# Reshaping a minibinder against a Phocaeicola DUF4422 protein

The starting design is a helical minibinder of 91 residues, set against a helix of a DUF4422 domain-containing protein from Phocaeicola.

Target sequence: MEQQNKVKILVAIHKPDKVYGDKVYMPIQVGKSLSEFNLGFQGDNTGDNISEMNSMFCELTAHYWAWKNLKDVDYIGLCHYRRYFDIIITEENIEKLMSECDVIVPAAIHHSATLYNDKFKTMSGEDIAIFFKVLEEKFPKYYCAAVNYIMNNNKDYAYNMLICSRTCYENIMNFVFSFLFECQKYVMLSPYTNSKRIFGYFSEYLIPIYFFTHKMKVKEIPVVSMLSENQMHYIQKRESCLHRFISFLKMKVVTPHKIYKYEIPQSVLNGLFHDGILNADFKLNKR

Starting binder: MTPRRRELREFAAQYPLAYLRIMRKILGQPPPGTPGARARILRDLREADALMGEDNEEDRELFLRVFGAMTPEQREEAGRLVDELIELAEQ

Co-folded model of the target and the binder:
């Protein structure tokens, strides 16, 4: 009988630094194919992998590696070498934690306006249009939850971090990567801006969109950010009850009526048509 | 039973009824235009904070700025929203 691991938590790391590792926490060097360093850990560049895409996909290259290669586990998760959940996962506690929920994620941040107005709209109009076109035409089951999460909601589930069963993880990653690879056919990357990391940004929205579409039971756990082993750590501060009240009030009173569809600006549609991304009916061209 | 009412019920459940009643009292008053009016609202906000075991001066000042910037129509809508939260919290 081959060894079956109860749980593995990948710890994404890209440069020389201190990292927590034990039987459960497995450091993984992300972007290993592009790196000048050999950190001495498992690399994301073995087996079925997208390590060479790390500049675009960020820590998602660790997710892809685990999805395709880390099969003999009951539970799986990912965190970052400077960012951990405020509970240490062990083989002894994982079953109890997961009995309460389908997925563990970082504690939400509440914006004082919609997620669109405070964060999502900082991406280019073209990338936003492609995101919604791909959802609408290729992944229509997820479109309603996406509009609700992005346009009508003030919660933000950041970091691309989660813990769930291997089966749940496989389904989530199948959706996320199917969507992102479809978007890759259309997105025009920029070498000079953070937009080259666009797929890392998209995934932060896709993961909650999956949770909401499938009505998953979500458990939120605060995140600890580590500055150094011997200096200080930062526990993600819970928002005050008054701050949450203010944010909710502003959201409901100042935000216009509920949005059911993302309306793409005409100039963006015309530009995407000119670039051959959309056809004359403003539908995605076949690629 | 609507998705909107379910959302409001879940939000209201995060707060004691007394908290919601303090917030409703504040929203029914004119925005602070005098030091005395400002002081009364801050006193009520400190009482609300205390119900949650909190004391956050920065967020109380944020509330004053948000409330003071509301139009009369927005203040009425805020009052109706909190009335609905209270209704849902009572049953």
């Amino acid at each position: 009988m081959e060894q079956q691991n109860k749980v593995k938590i990948l710890v994404a790391i890209h440069k020389p630094d201190k990292v927590y590792g034990d039987k459960v926490y497995m450091p993984i060097q992300v972007g290993k194919s592009l790196s000048e360093f050999n950190l001495g850990f498992q690399g994301d560049n073995t087996g079925d992998n997208i390590s060479e895409m790390n500049s675009m996909f960020c820590e998602l290259t660790a997710h892809y590696w685990a999805w395709k290669n880390l099969k003999d586990v009951d539970y799986i998760g990912l965190c970052h070498y400077r960012r951990y959940f405020d509970i240490i996962i062990t083989e002894e506690n994982i079953e109890k934690l997961m009995s309460e929920c389908d997925v563990i994620v970082p504690a939400a941040i509440h914006h004082s306006a919609t997620l669109y107005n405070d964060k999502f709209k900082t991406m280019s109009g073209e990338d936003i249009a492609i995101f919604f076109k791909v959802l609408e035409e290729k992944f229509p089951k997820y479109y309603c939850a996406a509009v609700n999460y992005i346009m009508n909601n003030n919660k933000d589930y950041a970091y691309n971090m989660l813990i769930c069963s291997r089966t749940c993880y496989e389904n989530i990653m199948n959706f996320v990567f199917s969507f992102l690879f479809e978007c890759q056919k259309y997105v025009m990357l920029s070498p000079y801006t953070n937009s080259k990391r666009i797929f890392g940004y998209f995934s932060e929205y896709l993961i909650p969109i999956y949770f909401f579409t499938h009505k998953m039971k979500v458990k939120e756990i605060p995140v600890v950010s580590m500055l150094s082993e011997n200096q200080m750590h930062y526990i993600q501060k819970r928002e005050s009850c008054l701050h949450r009240f203010i944010s909710f009030l502003k959201m409901k009173v100042v935000t216009p009526h509920k949005i059911y569809k993302y309306e793409i600006p005409q100039s963006v549609l015309n530009g995407l048509f000119h670039d051959g991304i959309l056809n004359a009916d403003f539908k995605l061209n076949k690629r | 039973m609507t998705p909107r009412r379910r959302e409001l019920r879940e939000f209201a459940a995060q707060y004691p009824l007394a908290y919601l009643r303090i917030m409703r009292k504040i929203l029914g008053q004119p925005p602070p235009g005098t030091p005395g009016a400002r002081a009364r609202i801050l006193r009520d906000l400190r009482e609300a904070d205390a119900l949650m075991g909190e004391d956050n001066e920065e967020d109380r000042e944020l509330f004053l700025r948000v409330f003071g910037a509301m139009t009369p129509e927005q203040r009425e809508e805020a009052g109706r929203l909190v009335d609905e939260l209270i209704e849902l919290a009572e049953q």

All structures and binding changes here are computed predictions, unconfirmed by measurement.

Residues numbered above 91 belong to the target, and the rest to the binder. The site runs from S240 to V254 and is largely hydrophobic. The binder's first two helices gather around F245 and F248, helices 3 and 4 cover L242 and I246, and helix 5 lies along L249 and V253.

## Round 1: L62D

L62, in helix 4, rests against I246. The L62D variant is predicted to keep the binding strength of the starting design. Aspartate still reaches I246, so leucine seems dispensable here. The substitution is not kept.

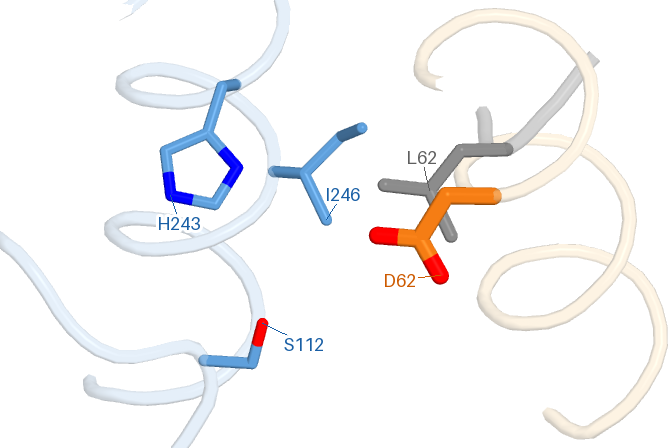
L62D beside target H243 and I246, with the old side chain gray, the new one orange and target residues blue. Each close-up shows one of several predicted models, with close polar atoms joined by dashes; the text follows the consensus of the predictions, so the two can differ.

## Round 2: R60K and L81A

R60 in helix 4 touches L242, while L81 in helix 5 meets L249 and K252. It would seem that R60K with L81A leaves predicted affinity where it was. K60 retains L242, and A81 meets F248 and K252. The E7 salt bridge to K252 disappears, but L85 gains F245 and F248, perhaps compensating. Neither substitution is kept.

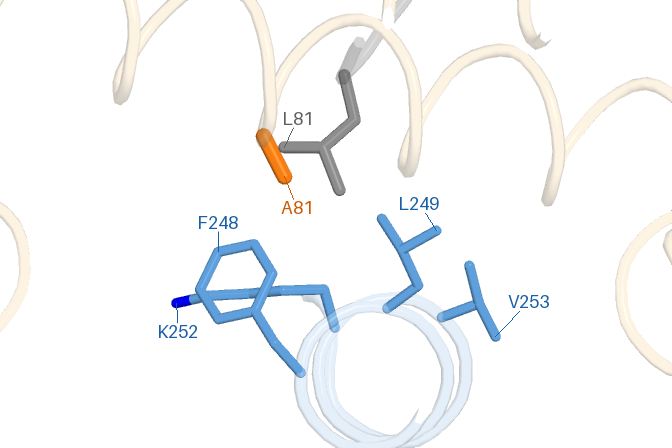
L81A with target F248, L249 and K252.

## Round 3: N56D and M70F

Both positions sit in loops, where N56 grazes S240 and M70 leans on L249. If N56D and M70F are made, binding is predicted to be far better, and this becomes the best design so far.

D56 contacts S240 and forms a salt bridge with K237, while F70 lies against K250. Charge pairing could help, as could a flat ring along lysine's hydrocarbon stem, but this round cannot separate them.

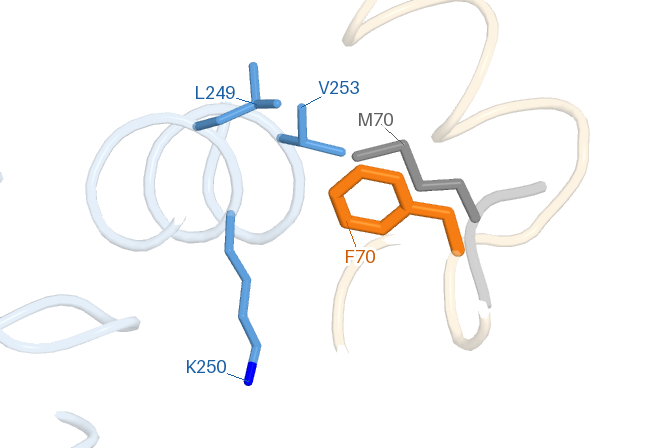
M70F with target L249, K250 and V253.

## Round 4: D44H and V82L

D44 in helix 3 has no lasting target contact, and V82 in helix 5 skims F245 and L249. With D44H and V82L, the modelled interaction loses strength against the best design so far. L82 engages F245 and F70 gains L249, but E7 loses F248 and L27 loses L249. The larger leucine may crowd its neighbours, though H44 could also be responsible. Both are dropped.

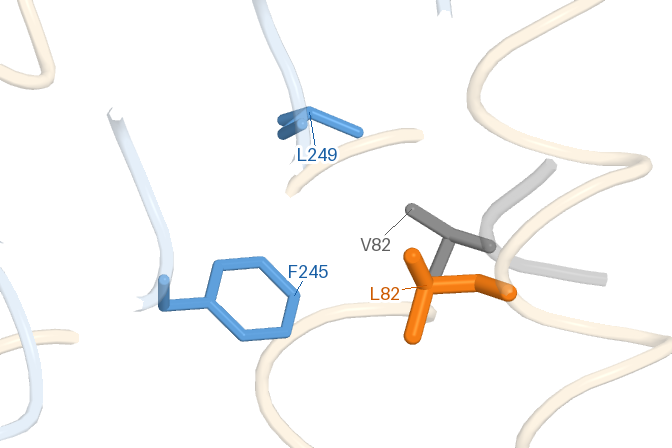
V82L with target F245 and L249.

## Round 5: L8I and F70M

L8 in helix 1 touches F248, and F70 rests on K250. It would seem that L8I with F70M leaves predicted affinity much lower. I8 hardly reaches F248, M70 returns to L249, and L27 loses L249. Undoing the phenylalanine is a plausible cause, although isoleucine's different branching may contribute. Neither is kept.

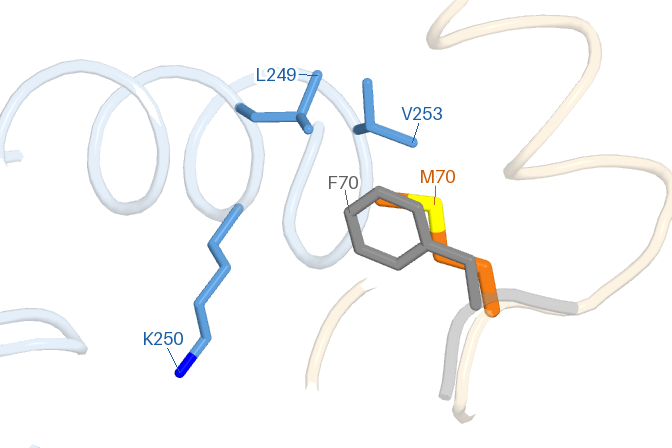
F70M with target L249, K250 and V253.

## Round 6: L85M

L85, in helix 5, only brushes F245. If L85M is made, binding is expected to be better. M85 contacts both F245 and F248, while L20 gains F245 and E77 gains V253. Methionine's longer, flexible chain probably reaches between the rings more easily than branched leucine. It joins D56 and F70 in the best design so far.

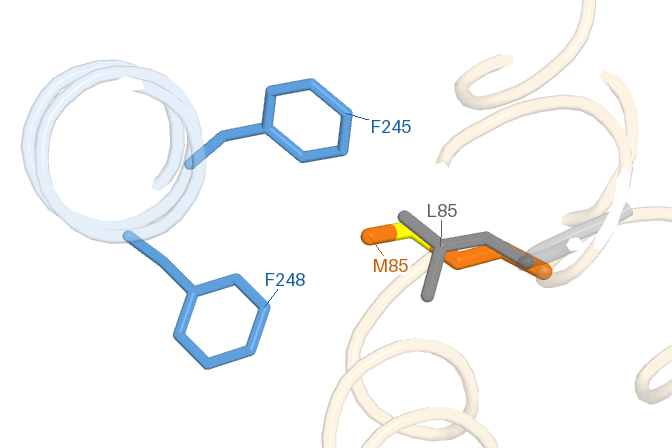
L85M with target F245 and F248.

## Round 7: D59Y

D59, in helix 4, hydrogen-bonds to S240 and sits against S240 and H243. The D59Y variant's computed interaction loses strength. Tyrosine touches both residues but lacks the hydrogen bond, and M23, L27 and D56 lose contacts. New contacts with R244 elsewhere apparently cannot make up for this. A small hydrogen-bond acceptor seems to suit the spot, and D59 stays.

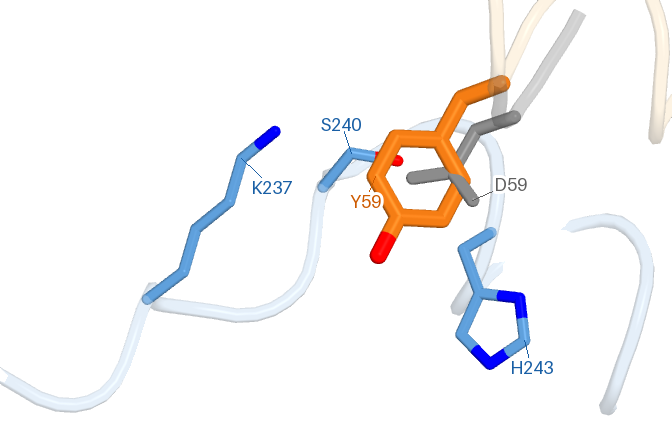
D59Y with target K237, S240 and H243.

## Round 8: F63Y

F63, in helix 4, covers L242 and I246. It would seem that F63Y leaves predicted affinity unchanged. Tyrosine covers the same pair, suggesting that the ring does the work and the hydroxyl is tolerated. F63 stays.

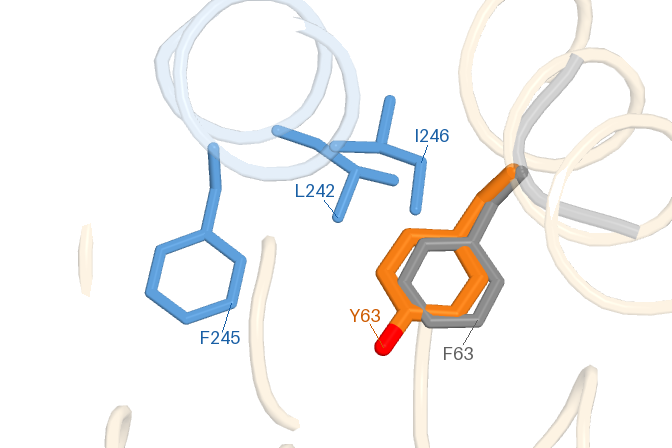
F63Y with target L242, F245 and I246.

## Round 9: E77Y

E77, in helix 5, touches V253. If E77Y is made, modelled binding is likely to be comparable. Y77 keeps V253 and adds P256, while L20 and V82 lose F245, so gains and losses may cancel. The substitution is set aside.

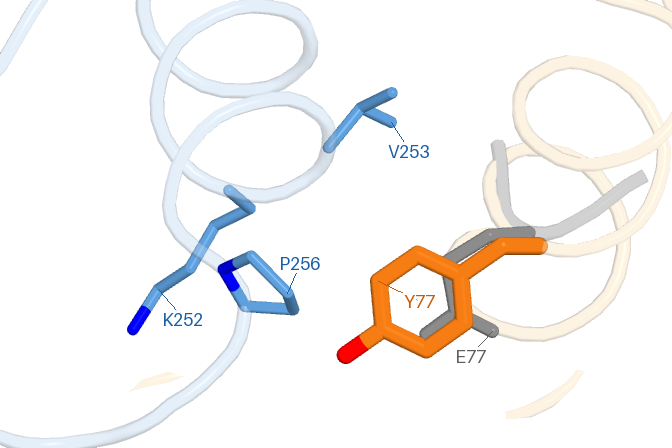
E77Y with target V253 and P256.

## Round 10: F70Y and L88E

F70 now lies against K250 and V253, while L88 in helix 5 makes no persistent target contact. With F70Y and L88E, the predicted interaction loses a great deal of strength. Y70 retains only V253, L20 loses F245, and F63 loses L242. The hydroxyl may displace the ring, or the new charge at 88 may unsettle the binder itself. Both are dropped.

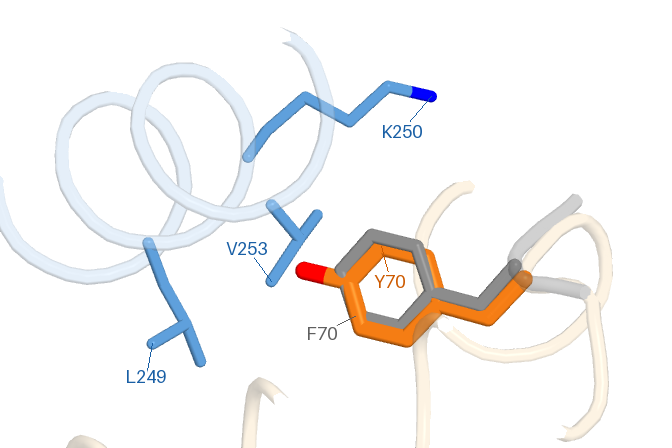
F70Y with target L249, K250 and V253.

## Round 11: F11M

F11, in helix 1, nestles against F245 and F248. It would seem that F11M leaves computed affinity where it was. Methionine meets both rings, although L27, A78 and M85 lose contacts. An aromatic side chain appears optional here, but F11 stays.

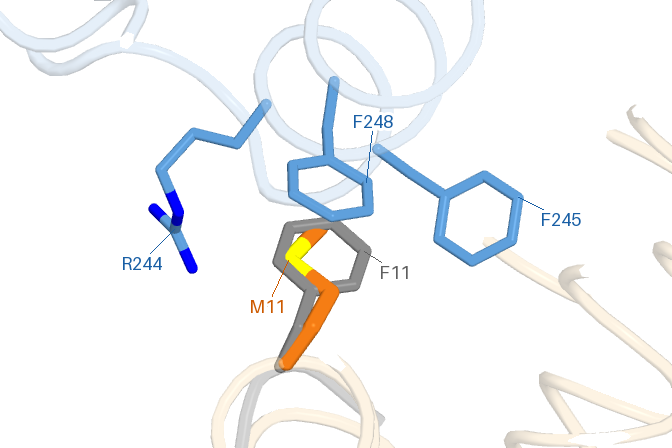
F11M with target F245 and F248.

## Round 12: E77Q

E77Q removes the charge from the glutamate beside V253. Binding is expected to be comparable. Q77 only grazes the valine, suggesting that neither the charge nor this contact matters much. E77 remains.

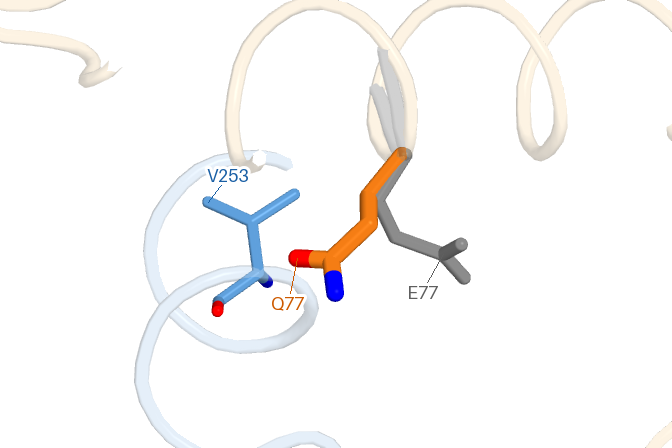
E77Q with target V253.

## Round 13: L45Y

L45, in helix 3, contacts L242. The L45Y variant keeps the predicted strength of the best design so far. Tyrosine still meets L242, while F63 gains H243 and L27 loses L249. There seems to be room for a ring but no benefit from it, and L45 stays.

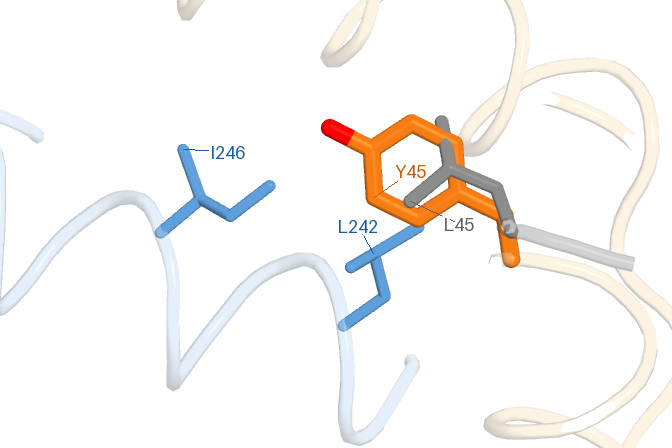
L45Y with target L242 and I246.

## Round 14: T2S and D56N

T2, at the binder's N-terminus, has no stable target contact. D56 touches S240, though its K237 salt bridge no longer appears in the current model. It would seem that T2S with D56N leaves predicted affinity about the same. N56 also touches S240, so the charge looks dispensable, which points toward F70 as the main source of the gain in round 3. Neither substitution is kept.

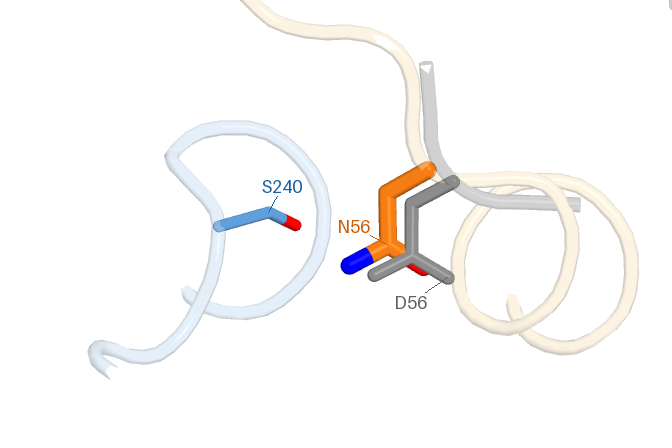
D56N with target S240.

## Round 15: Y15E and F70L

The loop residue Y15 rests on C241 and F245 and hydrogen-bonds to their backbone, while F70 covers K250 and V253. If Y15E and F70L are made, binding is predicted to be far poorer.

E15 still touches C241 and forms a salt bridge with R244, but gives up the hydrogen bonds. Positions 15, 19 and 20 all lose F245, and L70 merely skims L249, V253 and V254. Losing either ring could explain the drop, and both rings stay.

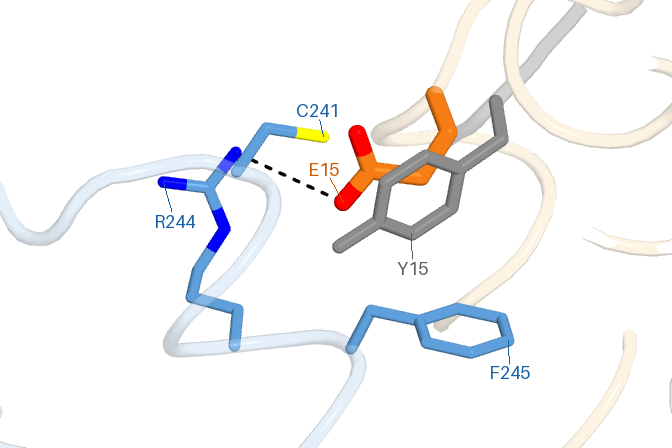
Y15E with target C241, R244 and F245.

## Round 16: F11N and Q74E

F11 meets F245 and F248, and Q74 in helix 5 meets V253. With F11N and Q74E, the modelled interaction keeps its strength. N11 retains only F248, and E74 stays on V253. L20 and M85 lose F245, and Y15 loses its hydrogen bond to C241, but new contacts from Y19, D49 and F63 may compensate. The pair is not kept.

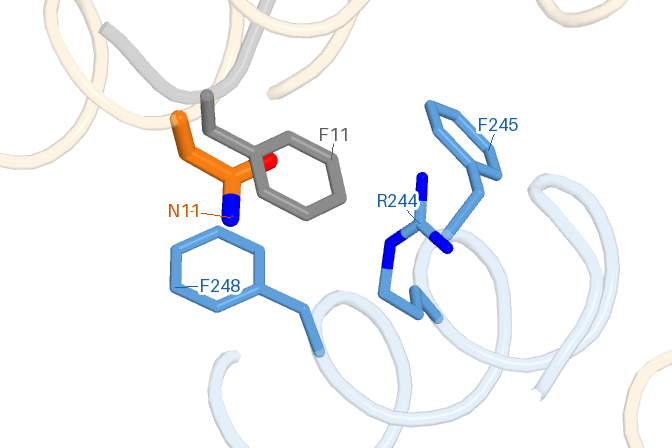
F11N with target R244, F245 and F248.

## Round 17: E77D

E77D shortens the acidic side chain touching V253. It would seem that this leaves predicted affinity where it was. D77 still reaches V253, consistent with an undemanding position, and E77 stays.

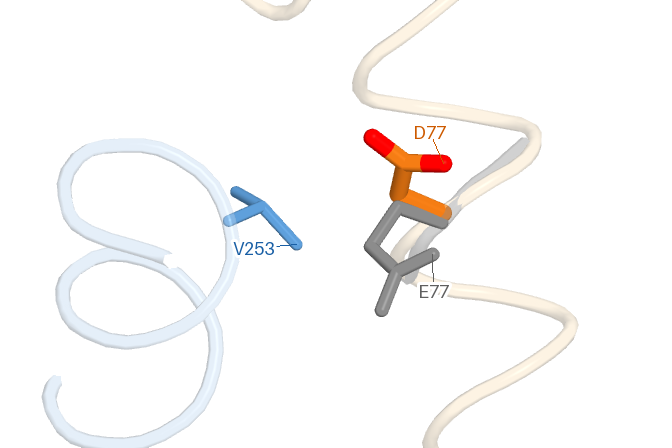
E77D with target V253.

## What this target wants

The best design overall comes from round 6. It carries N56D, M70F and L85M, has a confidently modelled interface, and is predicted to bind far better than the start.

Final binder: MTPRRRELREFAAQYPLAYLRIMRKILGQPPPGTPGARARILRDLREADALMGEDDEEDRELFLRVFGAFTPEQREEAGRLVDEMIELAEQ

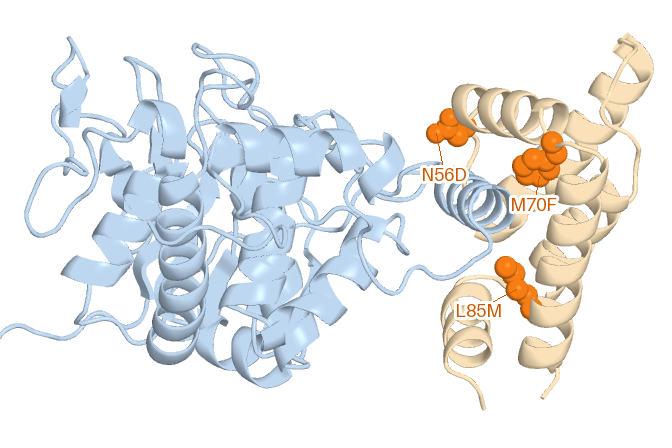
The final complex, with the target pale blue, the binder pale orange and side chains that differ from the start as orange spheres.

The predictions favor a hydrophobic cradle around the target helix, with hydrogen bonds at its S240 end. The clearest single-substitution evidence supports a flexible methionine at binder position 85, reaching F245 and F248, and a small acceptor such as aspartate at 59, bonding to S240.

They also favor phenylalanine at 70, against K250 and V253. Variants with methionine, tyrosine or leucine there all lack its K250 contact and fare far worse, though each also differs at another position. Y15, with its ring and backbone hydrogen bonds, looks worth preserving under the same caveat.

Positions 11, 45, 60, 62, 63, 74, 77 and 81 accept the replacements tried without predicted gain, and 56 appears not to need its charge. The predictions argue against a bulky ring at 59 and against giving up F70. L8I, Y15E, D44H, V82L and L88E also call for caution, since each appears only in a pair predicted to weaken binding.